The target is a DUF3237 family protein from Lachnospiraceae.

Target sequence: MKTVELKALEVMEINVECRNIIEIGGNETGYQKVFQITGGDFQGEGIRGRVVPCGADWNIKYGYHGQGYGYILETQDGIHIVIENRGMYPCGQGGETRIWTSPSFFAPTGAYEYLNYGVYAAELHDVREEEGIRVRIVVYRLM

Starting nanobody (VHH), numbered sequentially along the chain: DVQLVESGGGLVQPGGSLRLSCAASESDFELYYWAWYRQGPGEQRELVAVILTDGRENYADSVKGRFTISRDNAKNMVYLLMSNLRPEDTAVYYCNRLDSGPWGQGTQVTVSS

Predicted complex (target, then binder):
């Protein structure tokens, strides 16, 4: 087994605000929480705007940390883009562990359509915990 | 580091045409998406057109049908053919490989009667 280096371009940084956490609870198939998305912002080169307060992160813990689901970005020129961001990582890791996810985009025809054709990785960073969760997501496009 | 040199701007009447050029000192030029941005006075930089590695073209609604982006991988050049220009197209135009930098000095396009 050998390591390789891959080039990637930072595309955007997304800050997602989740203020309502709904505990579903557990059963034999997992433990589920729902993080209601209440807003946020995003910025990158030639693209910026807000996170629409719509949708949720449908988090399921199944021996591993769960996966996020789609949310909507609204650009400053009023274009809506769906992002689906999924990840899975081992439970019980400390706060220093990098959390990687694999986002994908649905952008309409127009200037932002290029988002649909990339292969992406993202790094997640939790910002605060007691009054809700703010997640900072740095999105990279592989070259 | 990459260097970007935009050229081809100028003063033009409404309805006129210009062809912008961007020379890029990038050894992996063909592996990047390339784009044109513009920035009007006191405004934020906005994405105008993108050309992908396979030649597909994306355009902002405000320029679709009037502007054409193209690339020449052999010469490391990106172009923007601008037709039927309007006063609202007045801006400094920049090329970029859809990343956080670097930026060139841009080329001024002024559309006035």
């Amino acid at each position: 087994m050998k390591t390789v280096e891959l080039k990637a371009l930072e595309v955007m940084e997304i800050n997602v605000e989740c203020r309502n956490i709904i505990e579903i609870g557990g059963n034999e198939t997992g433990y589920q929480k729902v993080f209601q998305i209440t807003g946020g912002d995003f910025q990158g080169e030639g693209i910026r705007g807000r996170v629409v307060p719509c949708g949720a992160d449908w988090n399921i813990k199944y021996g591993y940390h769960g996966q996020g689901y789609g949310y909507i970005l609204e650009t400053q020129d009023g274009i809506h883009i769906v992002i689906e961001n999924r990840g899975m990582y081992p439970c019980g890791q400390g706060g220093e562990t990098r959390i990687w996810t694999s986002p994908s985009f649905f952008a309409p025809t127009g200037a932002y359509e290029y988002l649909n054709y990339g292969v992406y990785a993202a790094e997640l960073h939790d910002v605060r915990e007691e009054e809700g969760i703010r997640v900072r997501i740095v999105v990279y496009r592989l070259m | 580091d990459v260097q970007l040199v935009e050229s081809g701007g100028g003063l033009v009447q409404p309805g006129g045409s210009l062809r912008l050029s961007c020379a890029a000192s990038e050894s992996d030029f063909e592996l990047y998406y390339w784009a044109w941005y513009r920035q009007g006075p006191g405004e934020q930089r906005e994405l105008v057109a993108v050309i992908l590695t396979d030649g597909r073209e994306n355009y902002a609604d405000s320029v679709k049908g009037r502007f054409t982006i193209s690339r020449d991988n052999a010469k490391n050049m990106v172009y923007l053919l601008m037709s039927n220009l309007r006063p609202e197209d007045t801006a400094v135009y920049y090329c970029n490989r859809l990343d956080s930098g670097p930026w060139g000095q841009g080329t001024q396009v002024t559309v006035s009667s």

All structures and binding effects below were computed rather than measured, so experiments might show otherwise.

## Step 1: Positions 50 and 98

The first variant carried p.Val50Ile/p.Leu98Phe. Binder residues Val50 in CDR2 and Leu98 in CDR3 both rested against target Tyr114. The pair was computed to be highly unfavorable, and the starting design was retained. No reliable binding arrangement emerged. Both replacements added bulk and may have crowded the tyrosine, although their effects could not be separated.

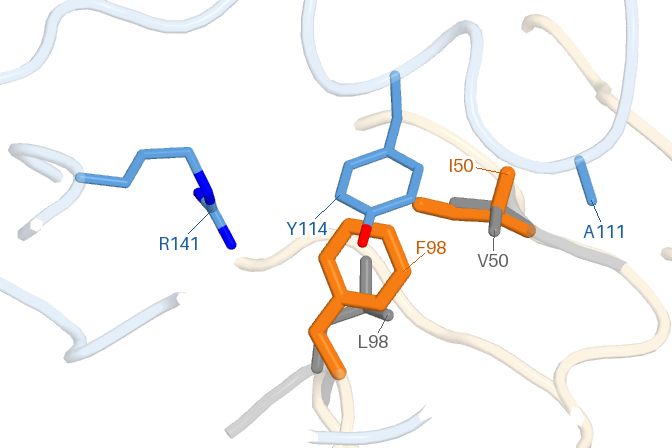
p.Val50Ile/p.Leu98Phe near target Ala111, Tyr114 and Arg141, with old side chains gray, new ones orange and target residues blue. The close-ups each come from a single predicted structure, whose polar contacts are dashed; the text counts only contacts that most of the models share.

## Step 2: Positions 33 and 58

Next came p.Tyr33Trp/p.Asn58Leu. In CDR1, Tyr33 touched target Tyr114 and Arg141. In CDR2, Asn58 lay against target Ala111 and Glu113 and hydrogen-bonded to the Tyr114 backbone. Predicted affinity was higher, and both substitutions were carried forward.

Trp33 kept the old contacts and also reached target Tyr117, while Leu58 gave up the hydrogen bond and settled against target Glu113 and Tyr114. Binder Arg56 gained a hydrogen bond to target Tyr117, and framework Trp103 met target Glu45. A broader ring and a nonpolar side chain probably covered the two target tyrosines more fully.

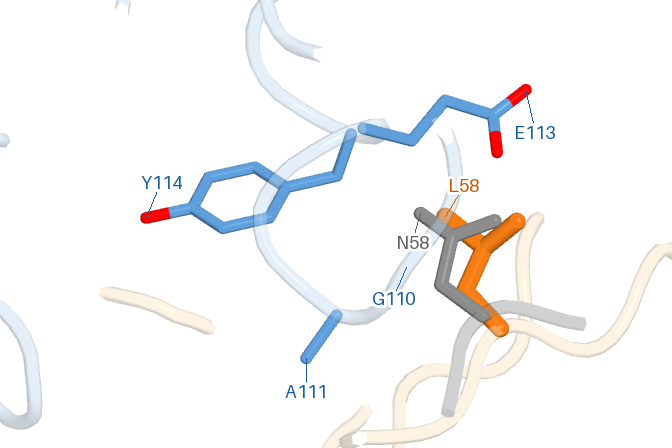
p.Asn58Leu beside target Gly110, Ala111, Glu113 and Tyr114.

## Step 3: Positions 52 and 59

The substitutions p.Leu52Arg/p.Tyr59Met both fell in CDR2, where Leu52 leaned on target Tyr117 and Tyr59 shared a backbone-to-backbone hydrogen bond with target Ala111. The variant greatly underperformed the best design so far in silico and was dropped. Its placement was uncertain. Since a backbone bond needs no particular side chain, the new charge at position 52 seemed the likelier cause.

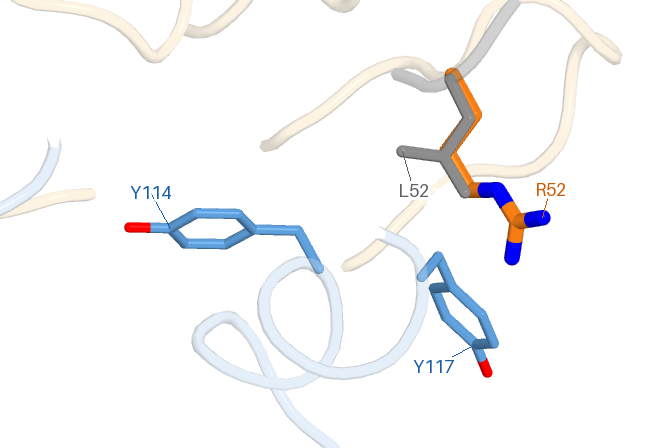
p.Leu52Arg with target Tyr114 and Tyr117.

## Step 4: Positions 32 and 98

This step tested p.Tyr32Ile/p.Leu98Phe. Tyr32 in CDR1 contacted target Leu9 and Met143, and binder Leu98 contacted target Tyr114. The pair was predicted to weaken binding severely and was discarded. No dependable complex was obtained. Phe98 had now appeared in two poor variants, suggesting that its ring fitted badly, though losing the ring at position 32 could also have mattered.

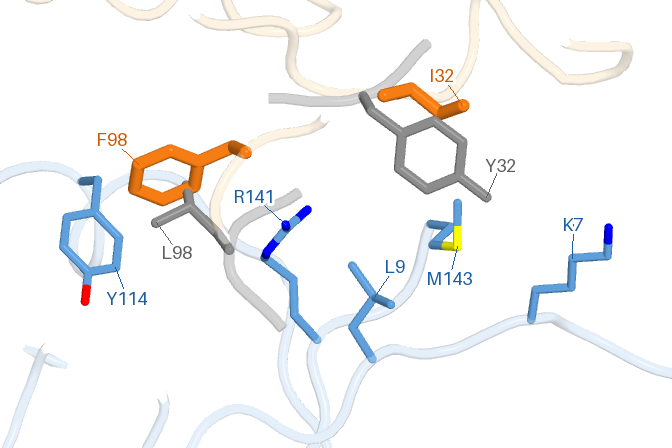
p.Tyr32Ile/p.Leu98Phe among target Lys7, Leu9, Tyr114, Arg141 and Met143.

## Step 5: Positions 59 and 100

With p.Tyr59Ile/p.Ser100Pro, the changes involved the CDR2 residue bonded to target Ala111 and a CDR3 serine touching target Glu45. Predicted affinity was essentially unchanged, so the best design so far stood. Ile59 preserved the backbone hydrogen bond, which probably explained the tolerance there. Pro100 only grazed target Glu10 and Glu45, and framework Arg45 gained a backbone hydrogen bond with target Arg48.

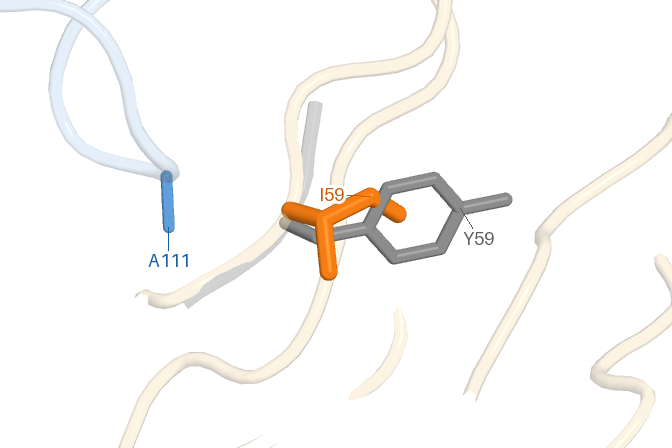
p.Tyr59Ile next to target Ala111.

## Step 6: Positions 28 and 98

The pair p.Asp28Tyr/p.Leu98Ala replaced a CDR1 aspartate that formed a salt bridge with target Lys7 and the CDR3 leucine against target Tyr114. It was computed to be strongly unfavorable and was set aside. The binder could not be placed with confidence. Tyrosine lacks the charge for a salt bridge, and alanine offers little nonpolar surface, so either loss might have been responsible.

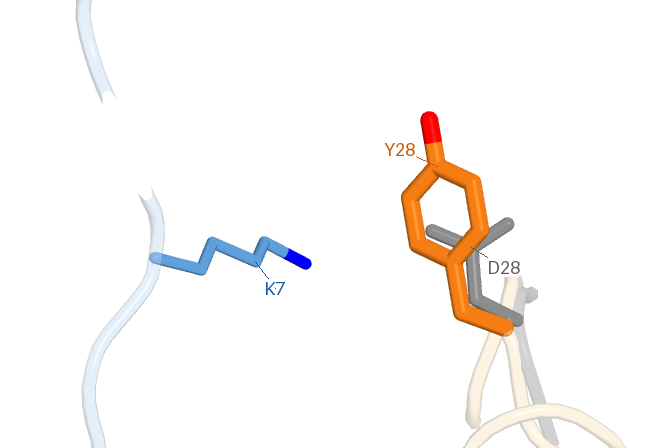
p.Asp28Tyr beside target Lys7.

## Step 7: Positions 32 and 52

In p.Tyr32His/p.Leu52Gln, the outgoing CDR1 tyrosine touched target Leu9 and Met143, and the outgoing CDR2 leucine touched target Tyr117. Predicted affinity was far lower, and neither substitution was kept. There was no trustworthy structure to inspect, but more polar side chains plausibly suited these largely hydrophobic contacts less well.

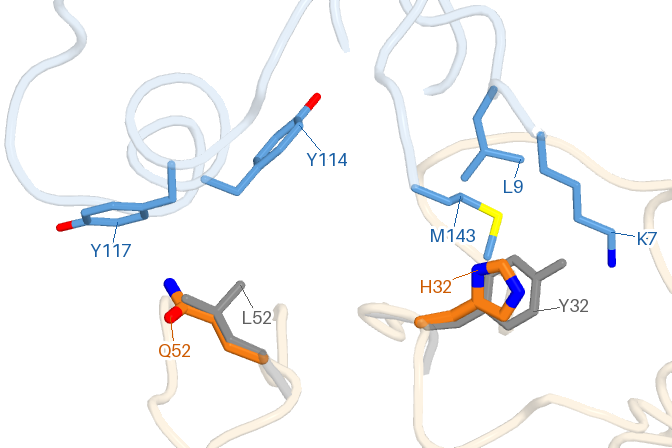
p.Tyr32His/p.Leu52Gln with target Lys7, Leu9, Tyr114, Tyr117 and Met143.

## Step 8: Positions 52 and 59

Two CDR2 sites were revisited with p.Leu52Trp/p.Tyr59Glu. Leu52 met target Tyr117 through its side chain, whereas Tyr59 met target Ala111 through its backbone. In silico the variant underperformed by a wide margin, and it was abandoned. Its binding mode was unresolved. Tryptophan may have been too large despite being hydrophobic, though the added negative charge could not be excluded as a cause.

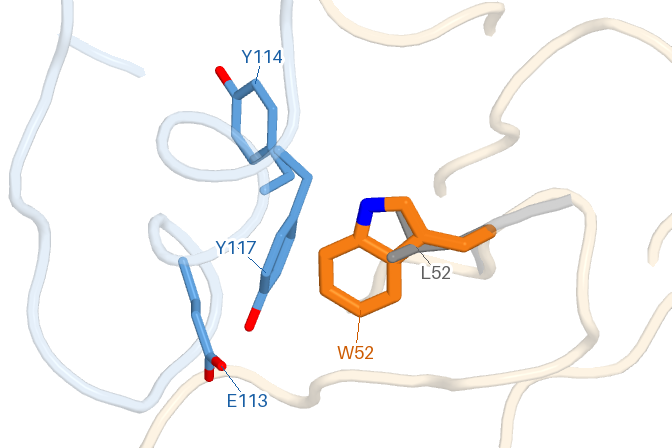
p.Leu52Trp near target Glu113, Tyr114 and Tyr117.

## Step 9: Positions 50 and 56

The substitutions p.Val50Arg/p.Arg56Gln moved a positive charge within CDR2. Val50 sat against target Tyr114, while Arg56 formed a salt bridge with target Glu113 and both touched and hydrogen-bonded to target Tyr117. The change was predicted to weaken binding greatly and went no further. No convincing complex resulted. Arginine probably fitted poorly in valine's small nonpolar space, and glutamine could not have maintained the salt bridge.

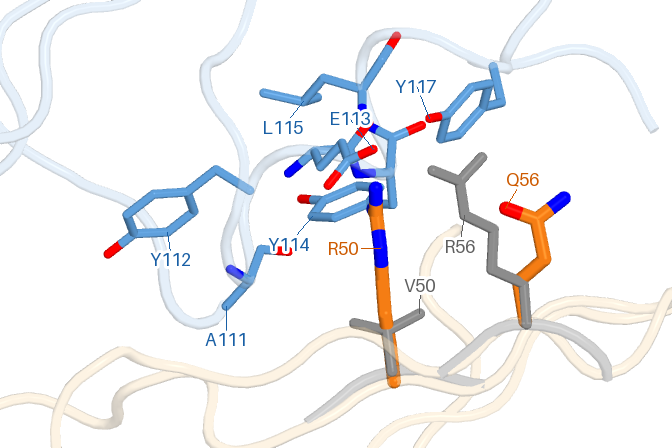
p.Val50Arg/p.Arg56Gln facing target Ala111 through Leu115, and Tyr117.

## Step 10: Positions 50 and 52

Here p.Val50Leu/p.Leu52Phe enlarged the CDR2 residues lying against target Tyr114 and Tyr117, respectively. The combination was computed to be very unfavorable, leaving the best design so far in place. Its contacts could not be assigned reliably. Both sites remained hydrophobic, which suggested that size or shape mattered at one or both.

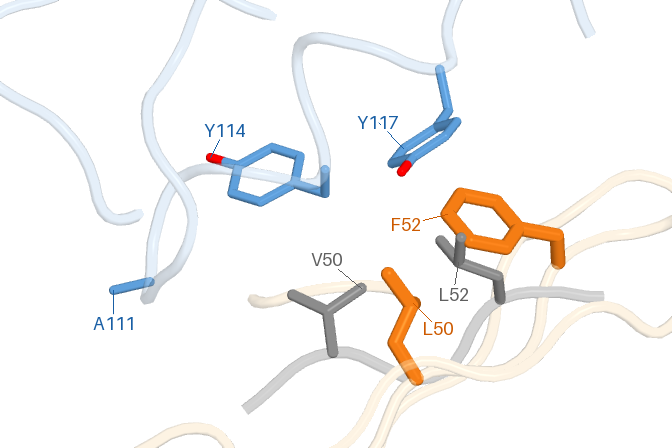
p.Val50Leu/p.Leu52Phe beside target Ala111, Tyr114 and Tyr117.

## Step 11: Position 52

A single substitution, p.Leu52Pro, replaced the CDR2 leucine contacting target Tyr117. Predicted affinity was much lower, so leucine stayed. The variant had no well-defined position on the target. This time position 52 alone was responsible, although proline might have acted either by reducing contact with the tyrosine or by distorting the binder's backbone.

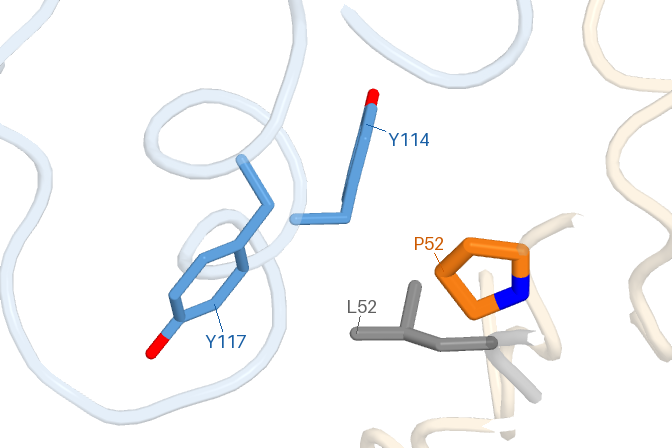
p.Leu52Pro near target Tyr114 and Tyr117.

## Step 12: Positions 52 and 100

The variant p.Leu52Asp/p.Ser100Tyr altered the CDR2 contact with target Tyr117 and the CDR3 contact with target Glu45. It underperformed heavily in silico and was not retained. Without a credible bound structure, the reason remained a guess: burying a carboxylate against an aromatic ring is usually costly, and Tyr100 may have needed more room than serine had.

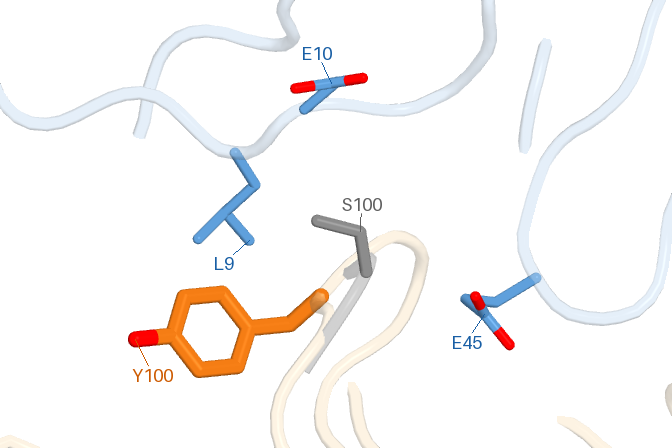
p.Ser100Tyr with target Leu9, Glu10 and Glu45.

## Step 13: Position 53

The substitution p.Thr53Asp changed a CDR2 residue that had no consistent contact with the target. It was predicted to strengthen binding and joined the best design so far.

Asp53 made no lasting target contact either. In CDR3, however, Asp99 gained contacts with target Val11 and Arg141, including a salt bridge to the latter. An indirect effect on loop position or overall charge was possible, but the contacts did not explain the connection.

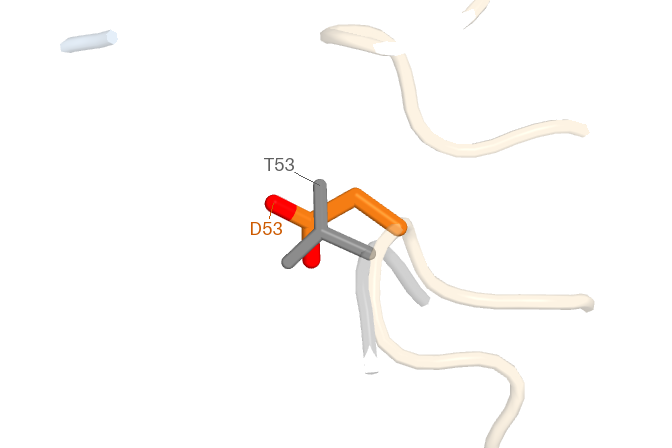
p.Thr53Asp, with no target residue close enough to be drawn.

## Step 14: Positions 98 and 100

Both parts of p.Leu98Ile/p.Ser100Ala lay in CDR3, where Leu98 touched target Tyr114 and Ser100 now only brushed target Leu9, Glu10 and Glu45. The pair was computed to be roughly neutral and was not adopted. Ile98 still met target Tyr114 and Ala100 rested on target Glu45, while binder Asp99 lost its packing against target Val11 and Arg141. An aliphatic residue of the same size apparently sufficed at position 98, and small gains and losses may have cancelled.

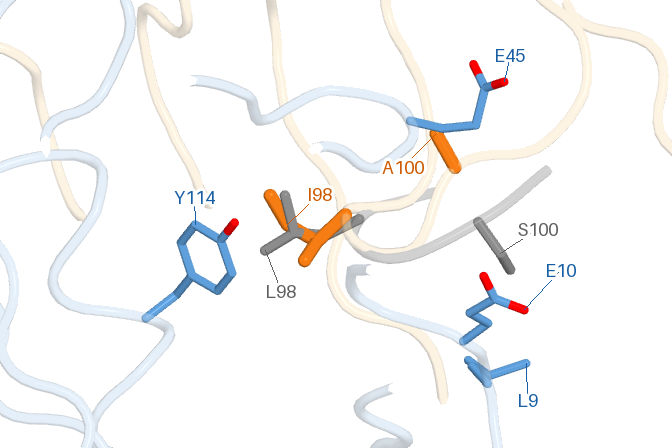
p.Leu98Ile/p.Ser100Ala among target Leu9, Glu10, Glu45 and Tyr114.

## Step 15: Positions 52 and 99

This step introduced p.Leu52Ser/p.Asp99Trp. Leu52 in CDR2 covered target Tyr117, while Asp99 in CDR3 touched target Leu9, Val11 and Arg141 and paired its charge with that arginine. Predicted affinity was sharply lower, and the variant was discarded. No secure placement was found. Losing the leucine's nonpolar surface, the salt bridge or both could have accounted for the decline.

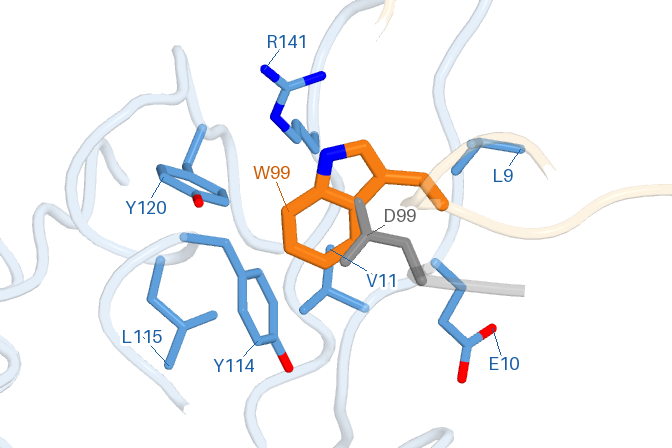
p.Asp99Trp amid target residues including Leu9, Val11, Tyr114 and Arg141.

## Step 16: Positions 32 and 98

The next pair was p.Tyr32Trp/p.Leu98Val. Tyr32 in CDR1 hydrogen-bonded to target Lys7 and lay against target Leu9 and Met143, while Leu98 in CDR3 touched target Tyr114. The variant outperformed the best design so far in silico and replaced it.

Trp32 retained only the contact with target Met143. Val98 stayed against target Tyr114 and added a backbone hydrogen bond with target Arg141. Binder Asp99 now touched and hydrogen-bonded to target Tyr114, giving up packing against target Leu9 and Arg141 but keeping its salt bridge. Framework Arg45 came close to target Arg48, a potentially repulsive pairing. The shorter valine may have let CDR3 settle into better hydrogen bonding, but neither substitution was tested alone.

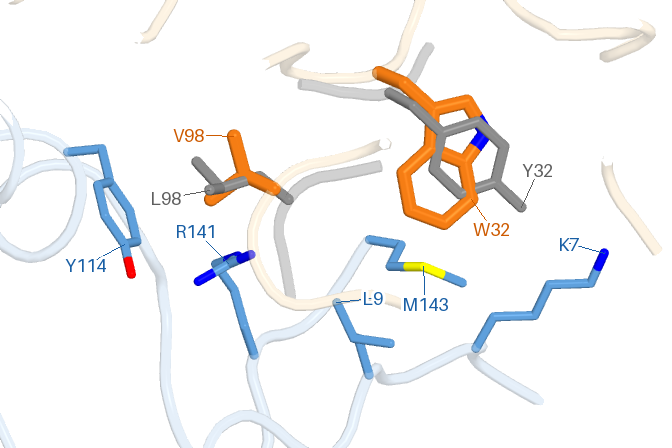
p.Tyr32Trp/p.Leu98Val with target Lys7, Leu9, Tyr114, Arg141 and Met143.

## Step 17: Position 58

The substitution p.Leu58Ala shortened the CDR2 side chain resting on target Glu113 and Tyr114. It was predicted to weaken binding greatly, and leucine was kept.

Ala58 reached target Glu113 but no longer Tyr114. Binder Val98 lost its hydrogen bond with target Arg141, and binder Asp99 its packing against target Tyr114. Binder Trp32 gained contact with target Leu9, and framework Arg45 moved away from target Arg48, evidently without compensating. Because the substitution stood alone, it supported the inference that leucine's reach to target Tyr114 helped hold the interface together.

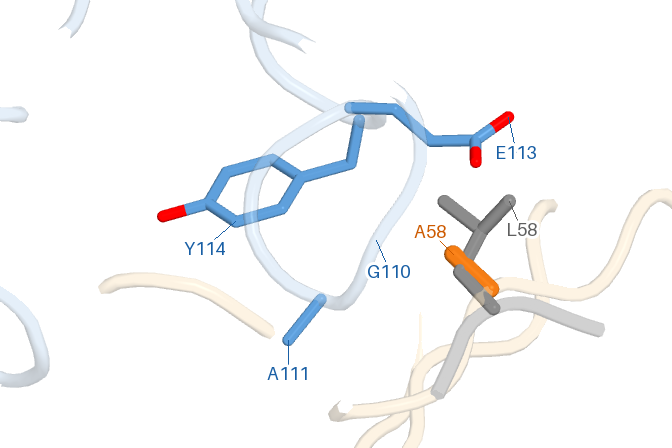
p.Leu58Ala beside target Gly110, Ala111, Glu113 and Tyr114.

## The resulting design and the target's preferences

The best design overall came from step 16 and carried p.Tyr32Trp/p.Tyr33Trp/p.Thr53Asp/p.Asn58Leu/p.Leu98Val. It far outperformed the starting nanobody in silico, and its interface was modelled with confidence.

Final sequence: DVQLVESGGGLVQPGGSLRLSCAASESDFELWWWAWYRQGPGEQRELVAVILDDGRELYADSVKGRFTISRDNAKNMVYLLMSNLRPEDTAVYYCNRVDSGPWGQGTQVTVSS

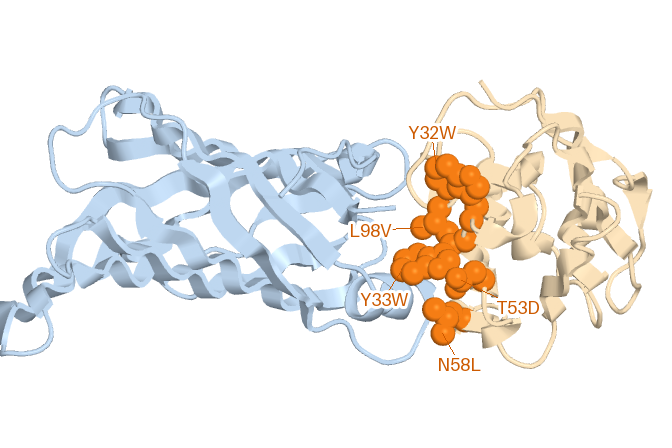
The whole final complex, with the target pale blue, the binder pale orange and side chains differing from the start as orange spheres.

The predictions favored a closely fitted nonpolar surface around target Tyr114 and Tyr117. On the binder, this meant a broad aromatic at 33, valine at 50, leucines at 52 and 58, and a branched aliphatic residue at 98, supported by framework Leu47 and by Arg56. Around that core, they favored a large aromatic at 32 against target Met143, an aspartate at 99 paired with target Arg141, and an aspartate at 53 despite its lack of steady contact. Binder position 59, which bonded through its backbone, tolerated isoleucine, and position 100 accepted small residues.

The predictions disfavored proline at 52 and alanine at 58 most clearly, since each was tested alone. Every other replacement of binder Leu52 also fared poorly, as did enlarging Val50, placing phenylalanine or alanine at 98, using isoleucine or histidine at 32, and removing the charges at 28, 56 or 99. Those substitutions came only in pairs, so the case against each one was less certain.